# A minibinder against a Bacteroidota DUF1858 protein

The target is a DUF1858 domain-containing protein from Bacteroidota.

Target sequence: MKNKNILLITPKSKIGELLEAYPELEEVLFSLSPSFKKLKNPALRKTIGKVATLQQVARVGNLSIDSLVNELRKRAGQETLELNELYQTESVTKPDWVKSENIKFEFDAIPVINAGENPMGIIFEYLDNLGNSEILLFKTPFFPAPILEKIKRKGFATFTLCLNENEFDNYIQKEH

Starting binder: NPSPKERFEDYLNILKKAEKQIPYSEEIEETIEQAYELIEKGKKLETEEFQQFVLDFLEEYIIELYELSQQ

This is the structural model for those sequences.
């Protein structure tokens, strides 16, 4: 599919771009949290709208991010999403290479992270022992963007599946 | 108490310190840049009510930045 000009509504969507693409969503936002009626002011909208994501809007408005995103998607005529899809960054489709039979290493990084420790050394040790077509699966309690970015820079493909708000499966494979 | 102006300055100092201490990633850099933009533009808003609203968002950016640094 080439250039559909559809702005998908996700937790990372910028509120200003979203309201430009879907003006009807203002009513939904204001009904969910009337304090956001301040965004009718042009200077405030320009300031916040360029940078504020729906995740931050939800936190400021004391809203559930999944409820906020799906109420907006419903009004915009988009399918509602399950939690695991809300946190995808670039692809909503599981890549063909993500196959459970190819998993060689599994690492639960949740206890390490919850202890305030950095799991990166352990992850890279696994990656050093990962052969072609083999997969490292590691679990985190949030979307581990900095970790995934470093992994991608080392020449690995990544895919992250959100199982729930506190549990993410991160699949890593060496790129050819 | 403190004023919006003082709060913006406090957050600016926190960001400068965090930028030196937090490892690079594209998402962390984007979060920092967005926080700087909120400070720069928010200070120019004519009412303290609007400045306070921007400061509420800025606080969430700082929280998110530290959450990202713990990954």
């Amino acid at each position: 599919m080439k250039n559909k000009n559809i702005l998908l509504i996700t937790p990372k969507s910028k509120i200003g771009e979203l309201l430009e693409a879907y003006p009807e969503l203002e009513e939904v936002l204001f009904s969910l949290s009337p304090s956001f009626k301040k965004l009718k002011n042009p200077a405030l909208r320009k300031t916040i709208g360029k940078v504020a994501t729906l995740q931050q809007v939800a936190r400021v408005g004391n809203l559930s991010i999944d409820s906020l995103v799906n109420e907006l998607r419903k009004r915009a005529g988009q399918e509602t999403l399950e939690l695991n899809e809300l946190y995808q960054t670039e692809s909503v489709t599981k890549p063909d290479w993500v196959k459970s039979e190819n998993i060689k290493f599994e690492f639960d990084a949740i206890p390490v992270i919850n202890a305030g420790e950095n799991p990166m050394g352990i992850i890279f040790e696994y990656l050093d022992n990962l052969g072609n077509s083999e997969i490292l699966l590691f679990k985190t309690p949030f979307f581990p963007a900095p970790i995934l970015e470093k992994i991608k820079r080392k020449g690995f493909a990544t895919f992250t599946l959100c199982l729930n708000e506190n549990e993410f499966d991160n699949y890593i494979q060496k790129e050819h | 108490n403190p004023s919006p102006k003082e709060r913006f300055e406090d957050y600016l100092n926190i960001l400068k310190k965090a930028e030196k201490q937090i490892p690079y990633s594209e998402e962390i850099e984007e979060t920092i840049e967005q926080a700087y933009e909120l400070i720069e533009k928010g200070k120019k808003l004519e009412t303290e009510e609007f400045q306070q609203f921007v400061l509420d968002f800025l606080e969430e950016y700082i929280i998110e930045l530290y959450e990202l640094s713990q990954q």

All structures and changes in binding described here are computed predictions, not measurements.

## 1. V54Y

Set against the template (the best design so far, here the starting binder), V54Y is predicted to underperform it. The binder's V54, on helix 3, rests against target I48. The mutant has no reliable pose, but tyrosine may be too bulky for this spot.

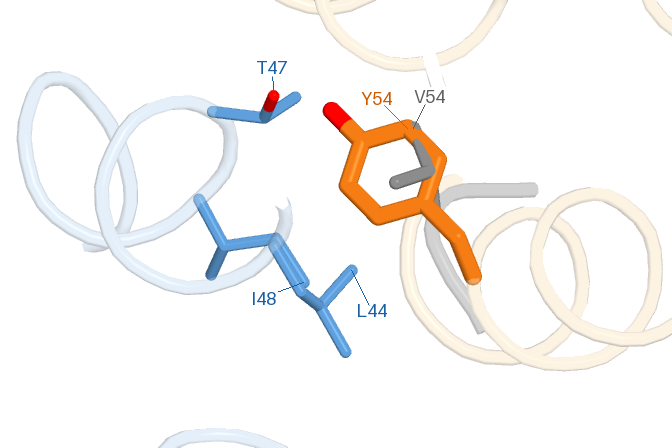
V54Y overlaid on the template pose near target L44, T47 and I48, with the old side chain gray, the new one orange and target residues blue. Dashes in these pictures mark polar contacts in a single prediction; the text follows the consensus of the predictions, so the two can differ.

## 2. L45M/F57P

The verdict on L45M/F57P is sharply reduced predicted binding. Binder L45, in a loop, covers target A43 and L44, while F57, on helix 3, meets target F36, I48, A52, Q56, V57 and V60. No convincing complex emerges. Proline removes the aromatic ring and probably disrupts the helix, though methionine may share the blame.

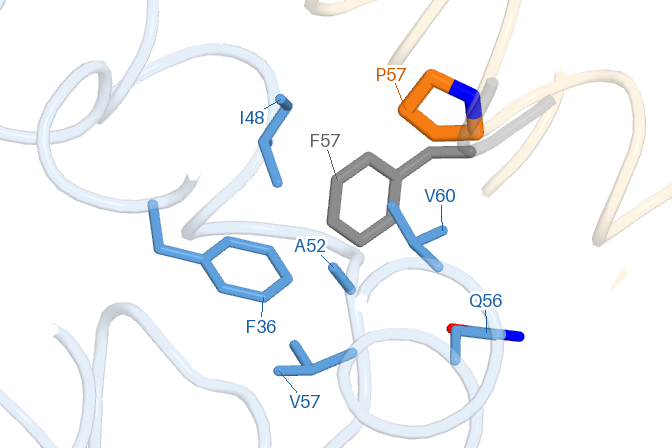
F57P overlaid on the template pose near target F36, I48 and V60.

## 3. F57W

What F57W does, basically, is reduce predicted binding. Tryptophan keeps the position aromatic, yet the binder no longer docks convincingly. I suspect the largely hydrophobic pocket around target F36 and I48 fits phenylalanine too closely to accept a second ring.

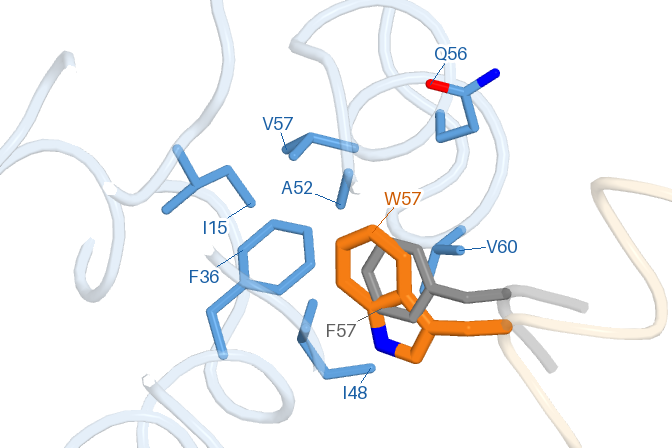
F57W among target I15, F36, I48 and V60.

## 4. E60Y

In the prediction, E60Y roughly matches the template, which stays. On helix 3, the glutamate lies against target R59, and tyrosine adds target V60. The pose shifts and binder D56 also reaches V60, but binder E64 loses its hydrogen bond to target Q56, and E67 its salt bridge to R59. Gains and losses seem to cancel.

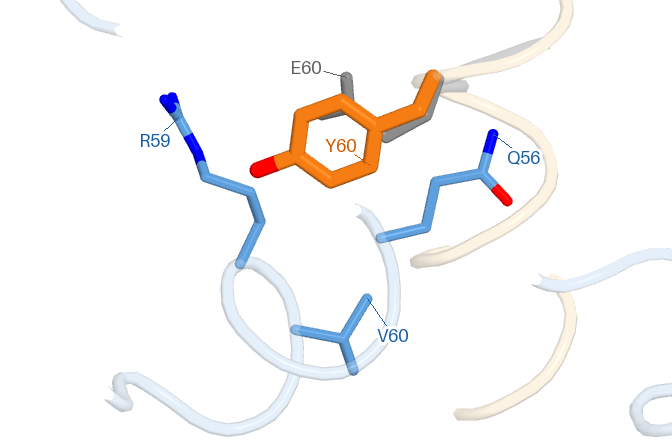
E60Y near target Q56, R59 and V60, with the template laid onto the new pose.

## 5. G42R

For G42R, the computed verdict is weaker binding. This helix 2 glycine only grazes target T47. The arginine mutant cannot be placed reliably, perhaps because a long, charged side chain crowds the close approach that glycine allows.

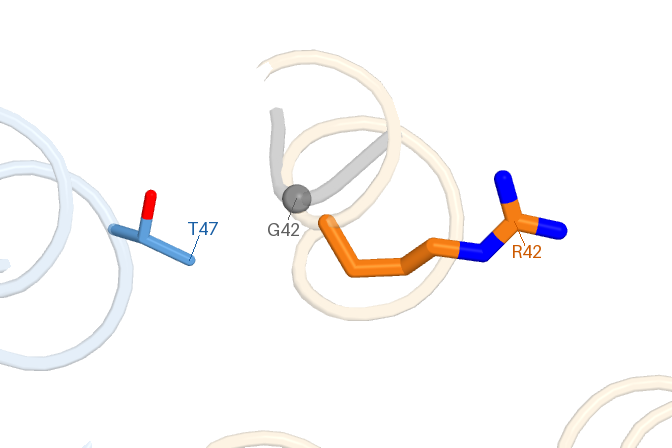
G42R beside target T47.

## 6. D56I

The expected effect of D56I is to reduce binding. Binder D56, on helix 3, just brushes target V60, a reasonable partner for isoleucine. Yet the mutant finds no dependable pose, and so slight a contact does not explain why.

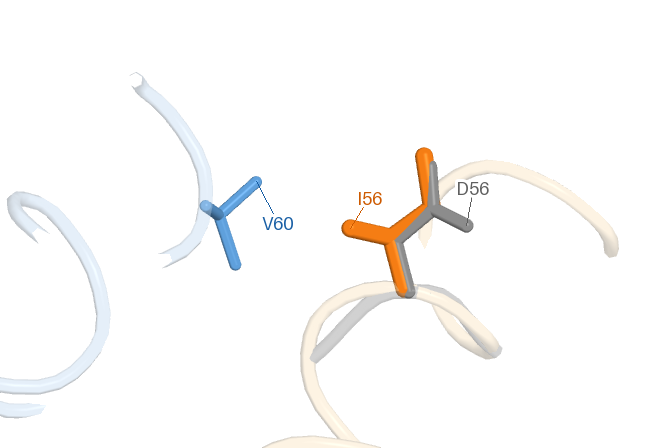
D56I overlaid on the template pose beside target V60.

## 7. K41E/F57K

K41E/F57K is predicted to fall far below the template. Binder K41, on helix 2, touches target T47 and sits near the like charge of target K50, so glutamate looks sensible there. But F57K would bury a charge in the hydrophobic pocket. That is the likelier cause, although with two substitutions and no trustworthy pose it remains an inference.

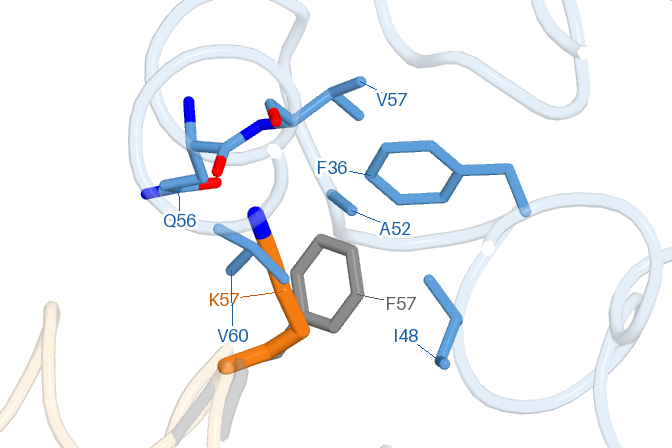
F57K overlaid on the template pose near target F36, I48 and V57.

## 8. F50Y/F53E

The prediction for F50Y/F53E is reduced binding. On helix 3, binder F50 contacts target N41 and L44, and F53 lies against target F36, K38, L39 and L44. The mutant's placement is uncertain. A carboxylate is probably a poor replacement for a ring on this mostly nonpolar patch, but the tyrosine may also contribute.

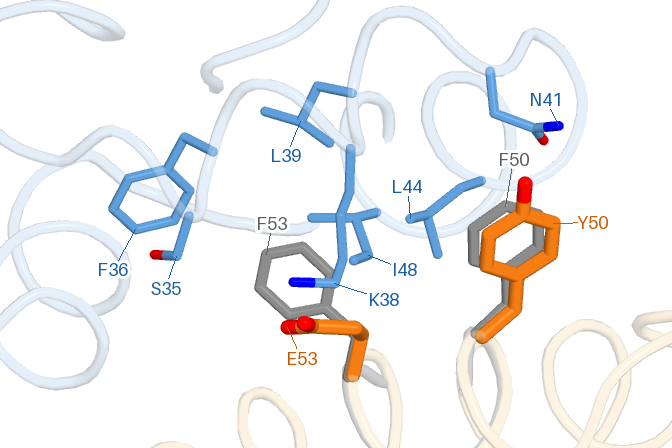
F50Y/F53E overlaid on the template pose near target F36, K38, N41 and L44.

## 9. E64D

What E64D does is boost predicted binding, and it becomes the template. Aspartate keeps this helix 3 position's hydrogen bond to target Q56 and adds a salt bridge to target R59, while binder E67 loses its own bridge to that arginine. The shorter side chain apparently places one carboxylate where it serves both partners.

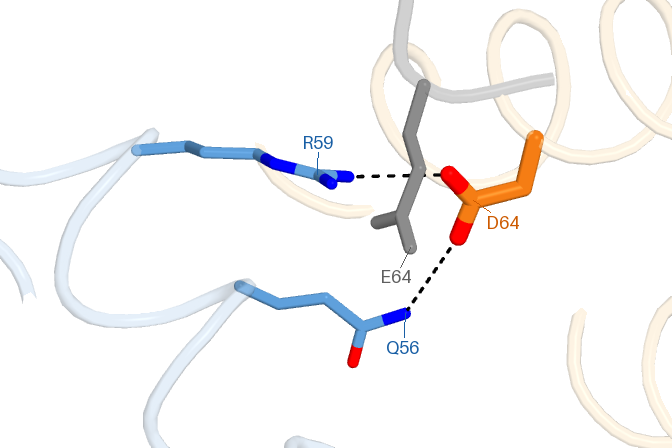
E64D with target Q56 and R59.

## 10. Q34R/F50Y

Against the new template, Q34R/F50Y is predicted to underperform. On binder helix 2, arginine keeps the glutamine's contact with target V51 but brings positive charge near target K14. Tyrosine retains the phenylalanine's current partners, target K38, N41 and L44, and binder Q71 loses target P146. Repulsion is plausible, though both mutants carrying F50Y fare worse, so it cannot be cleared.

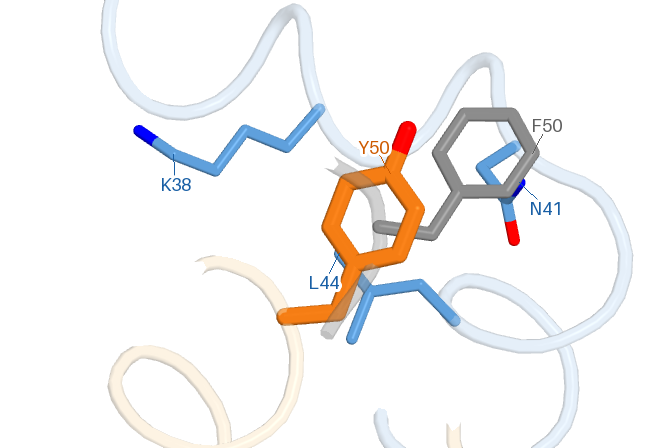
F50Y against target K38, N41 and L44.

## 11. Y61Q

The verdict on Y61Q is greatly improved predicted binding, so it joins E64D in the template. The helix 3 tyrosine leans on target V51 and Q56, hydrogen-bonding to Q56 and the V51 backbone. Glutamine keeps only the bond to Q56, but binder D56 now packs against target V60, and binder E60 against Q56. Shedding the ring may let the helix seat better.

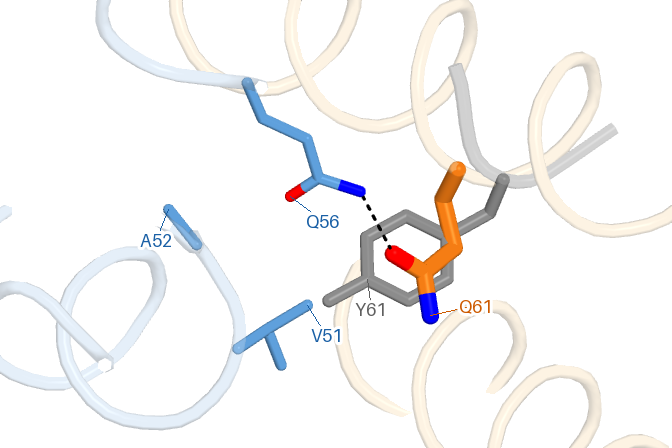
Y61Q near target V51, A52 and Q56.

## 12. L38Q/D64I

In the model, L38Q/D64I cuts binding drastically. Binder L38, on helix 2, spans target T47 and V51, whereas glutamine holds only V51. Isoleucine forfeits both of the aspartate's links, to target Q56 and R59. The pose shifts, and separating binder K41 from target K50 evidently does not compensate. Either substitution could be costly.

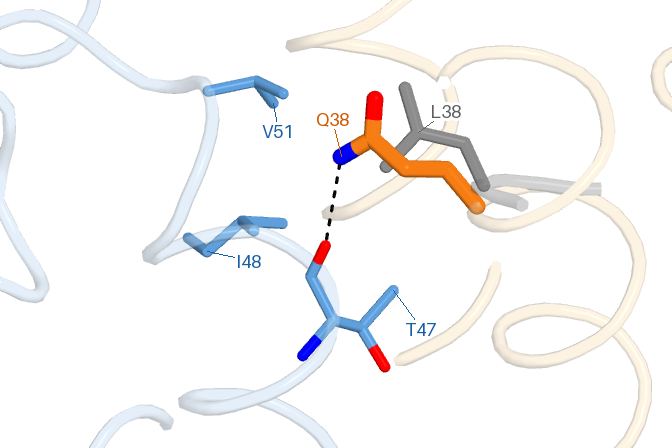
L38Q near target T47, I48 and V51, with the template laid onto the new pose.

## 13. F53H/F57V

F53H/F57V ranks far beneath the template in predicted binding. Binder F53 now contacts target F36, K38, L44 and I48, next to the F57 pocket. No credible pose survives. Histidine is more polar and valine much smaller, so together they probably strip out much of the hydrophobic core of the interface.

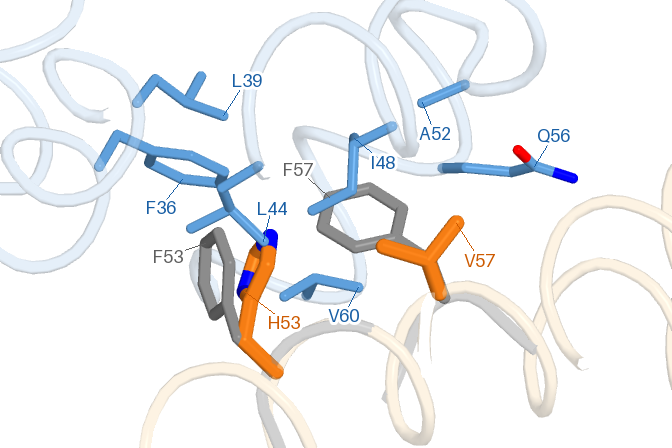
F53H/F57V overlaid on the template pose near target F36, L44 and I48.

## 14. E9Q/L58V

The computed verdict on E9Q/L58V is improved binding, and both substitutions enter the template. Neither position, on binder helices 1 and 3 respectively, touches the target steadily before or after. Elsewhere, binder Q61 picks up target V51 and binder E67 picks up target F142. The effect looks indirect, and neither substitution can be credited alone.

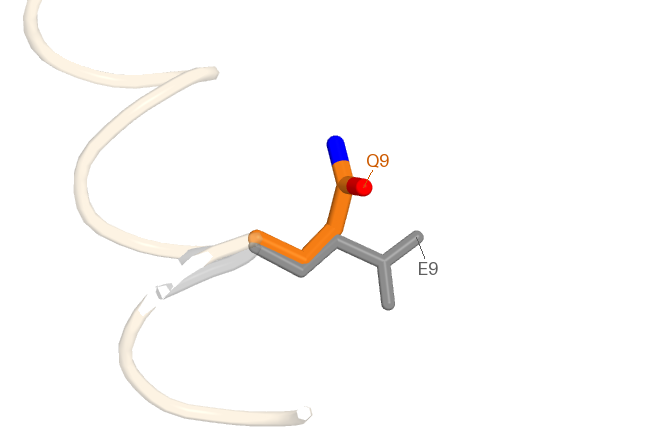
E9Q with the template laid onto the new pose and no target residue close enough to draw.

## 15. F57Y

What F57Y does is severely reduce predicted binding. Tyrosine keeps the pocket contacts except target F36. Binder E60 gains target V60, but binder E37 loses target K50, and E67 loses F142. The pocket seems intolerant of even an added hydroxyl, consistent with every other replacement tried here.

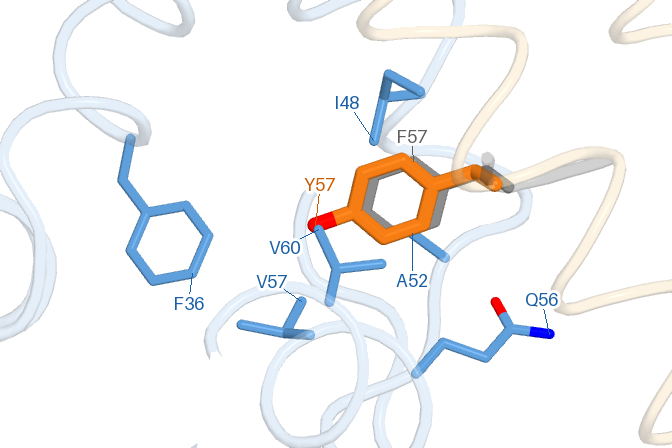
F57Y among target F36, I48, Q56 and V60.

## What the target wants

The best design carries E9Q/L58V/Y61Q/E64D and has a confidently modelled interface, with predicted binding far better than at the start.

Final binder: NPSPKERFQDYLNILKKAEKQIPYSEEIEETIEQAYELIEKGKKLETEEFQQFVLDFVEEQIIDLYELSQQ

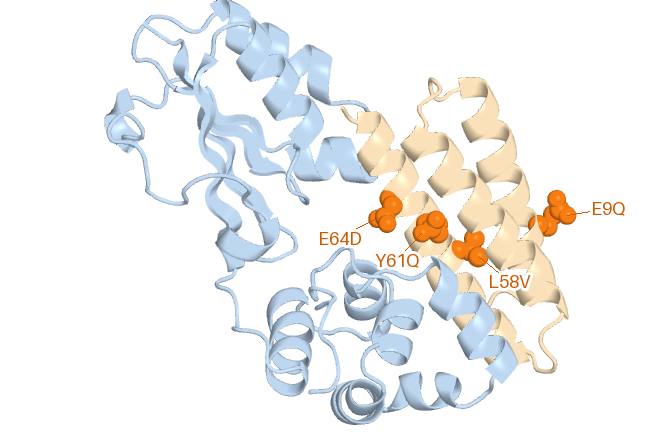
The final complex, with the target pale blue, the binder pale orange and side chains that differ from the start as orange spheres.

The predictions favor a hydrophobic center on binder helix 3: phenylalanine at 57 in the pocket around target F36, I48 and V60, with a small nonpolar residue at 54. Binder F50, F53, L38 and L45 extend this surface across target L44, T47 and V51, though they were only changed alongside other positions.

Beside that center, they favor compact polar side chains: glutamine at binder 61 for target Q56, and aspartate at 64 for both Q56 and R59. Binder E60 and E67 also pair with R59 in the final model, while E37 and E49 meet target K50 and K38.

The predictions argue against replacing binder F57, adding bulk at 42 or 54, or putting isoleucine at 56, and more tentatively against polar residues at 38 or 53 and positive charge near target K14.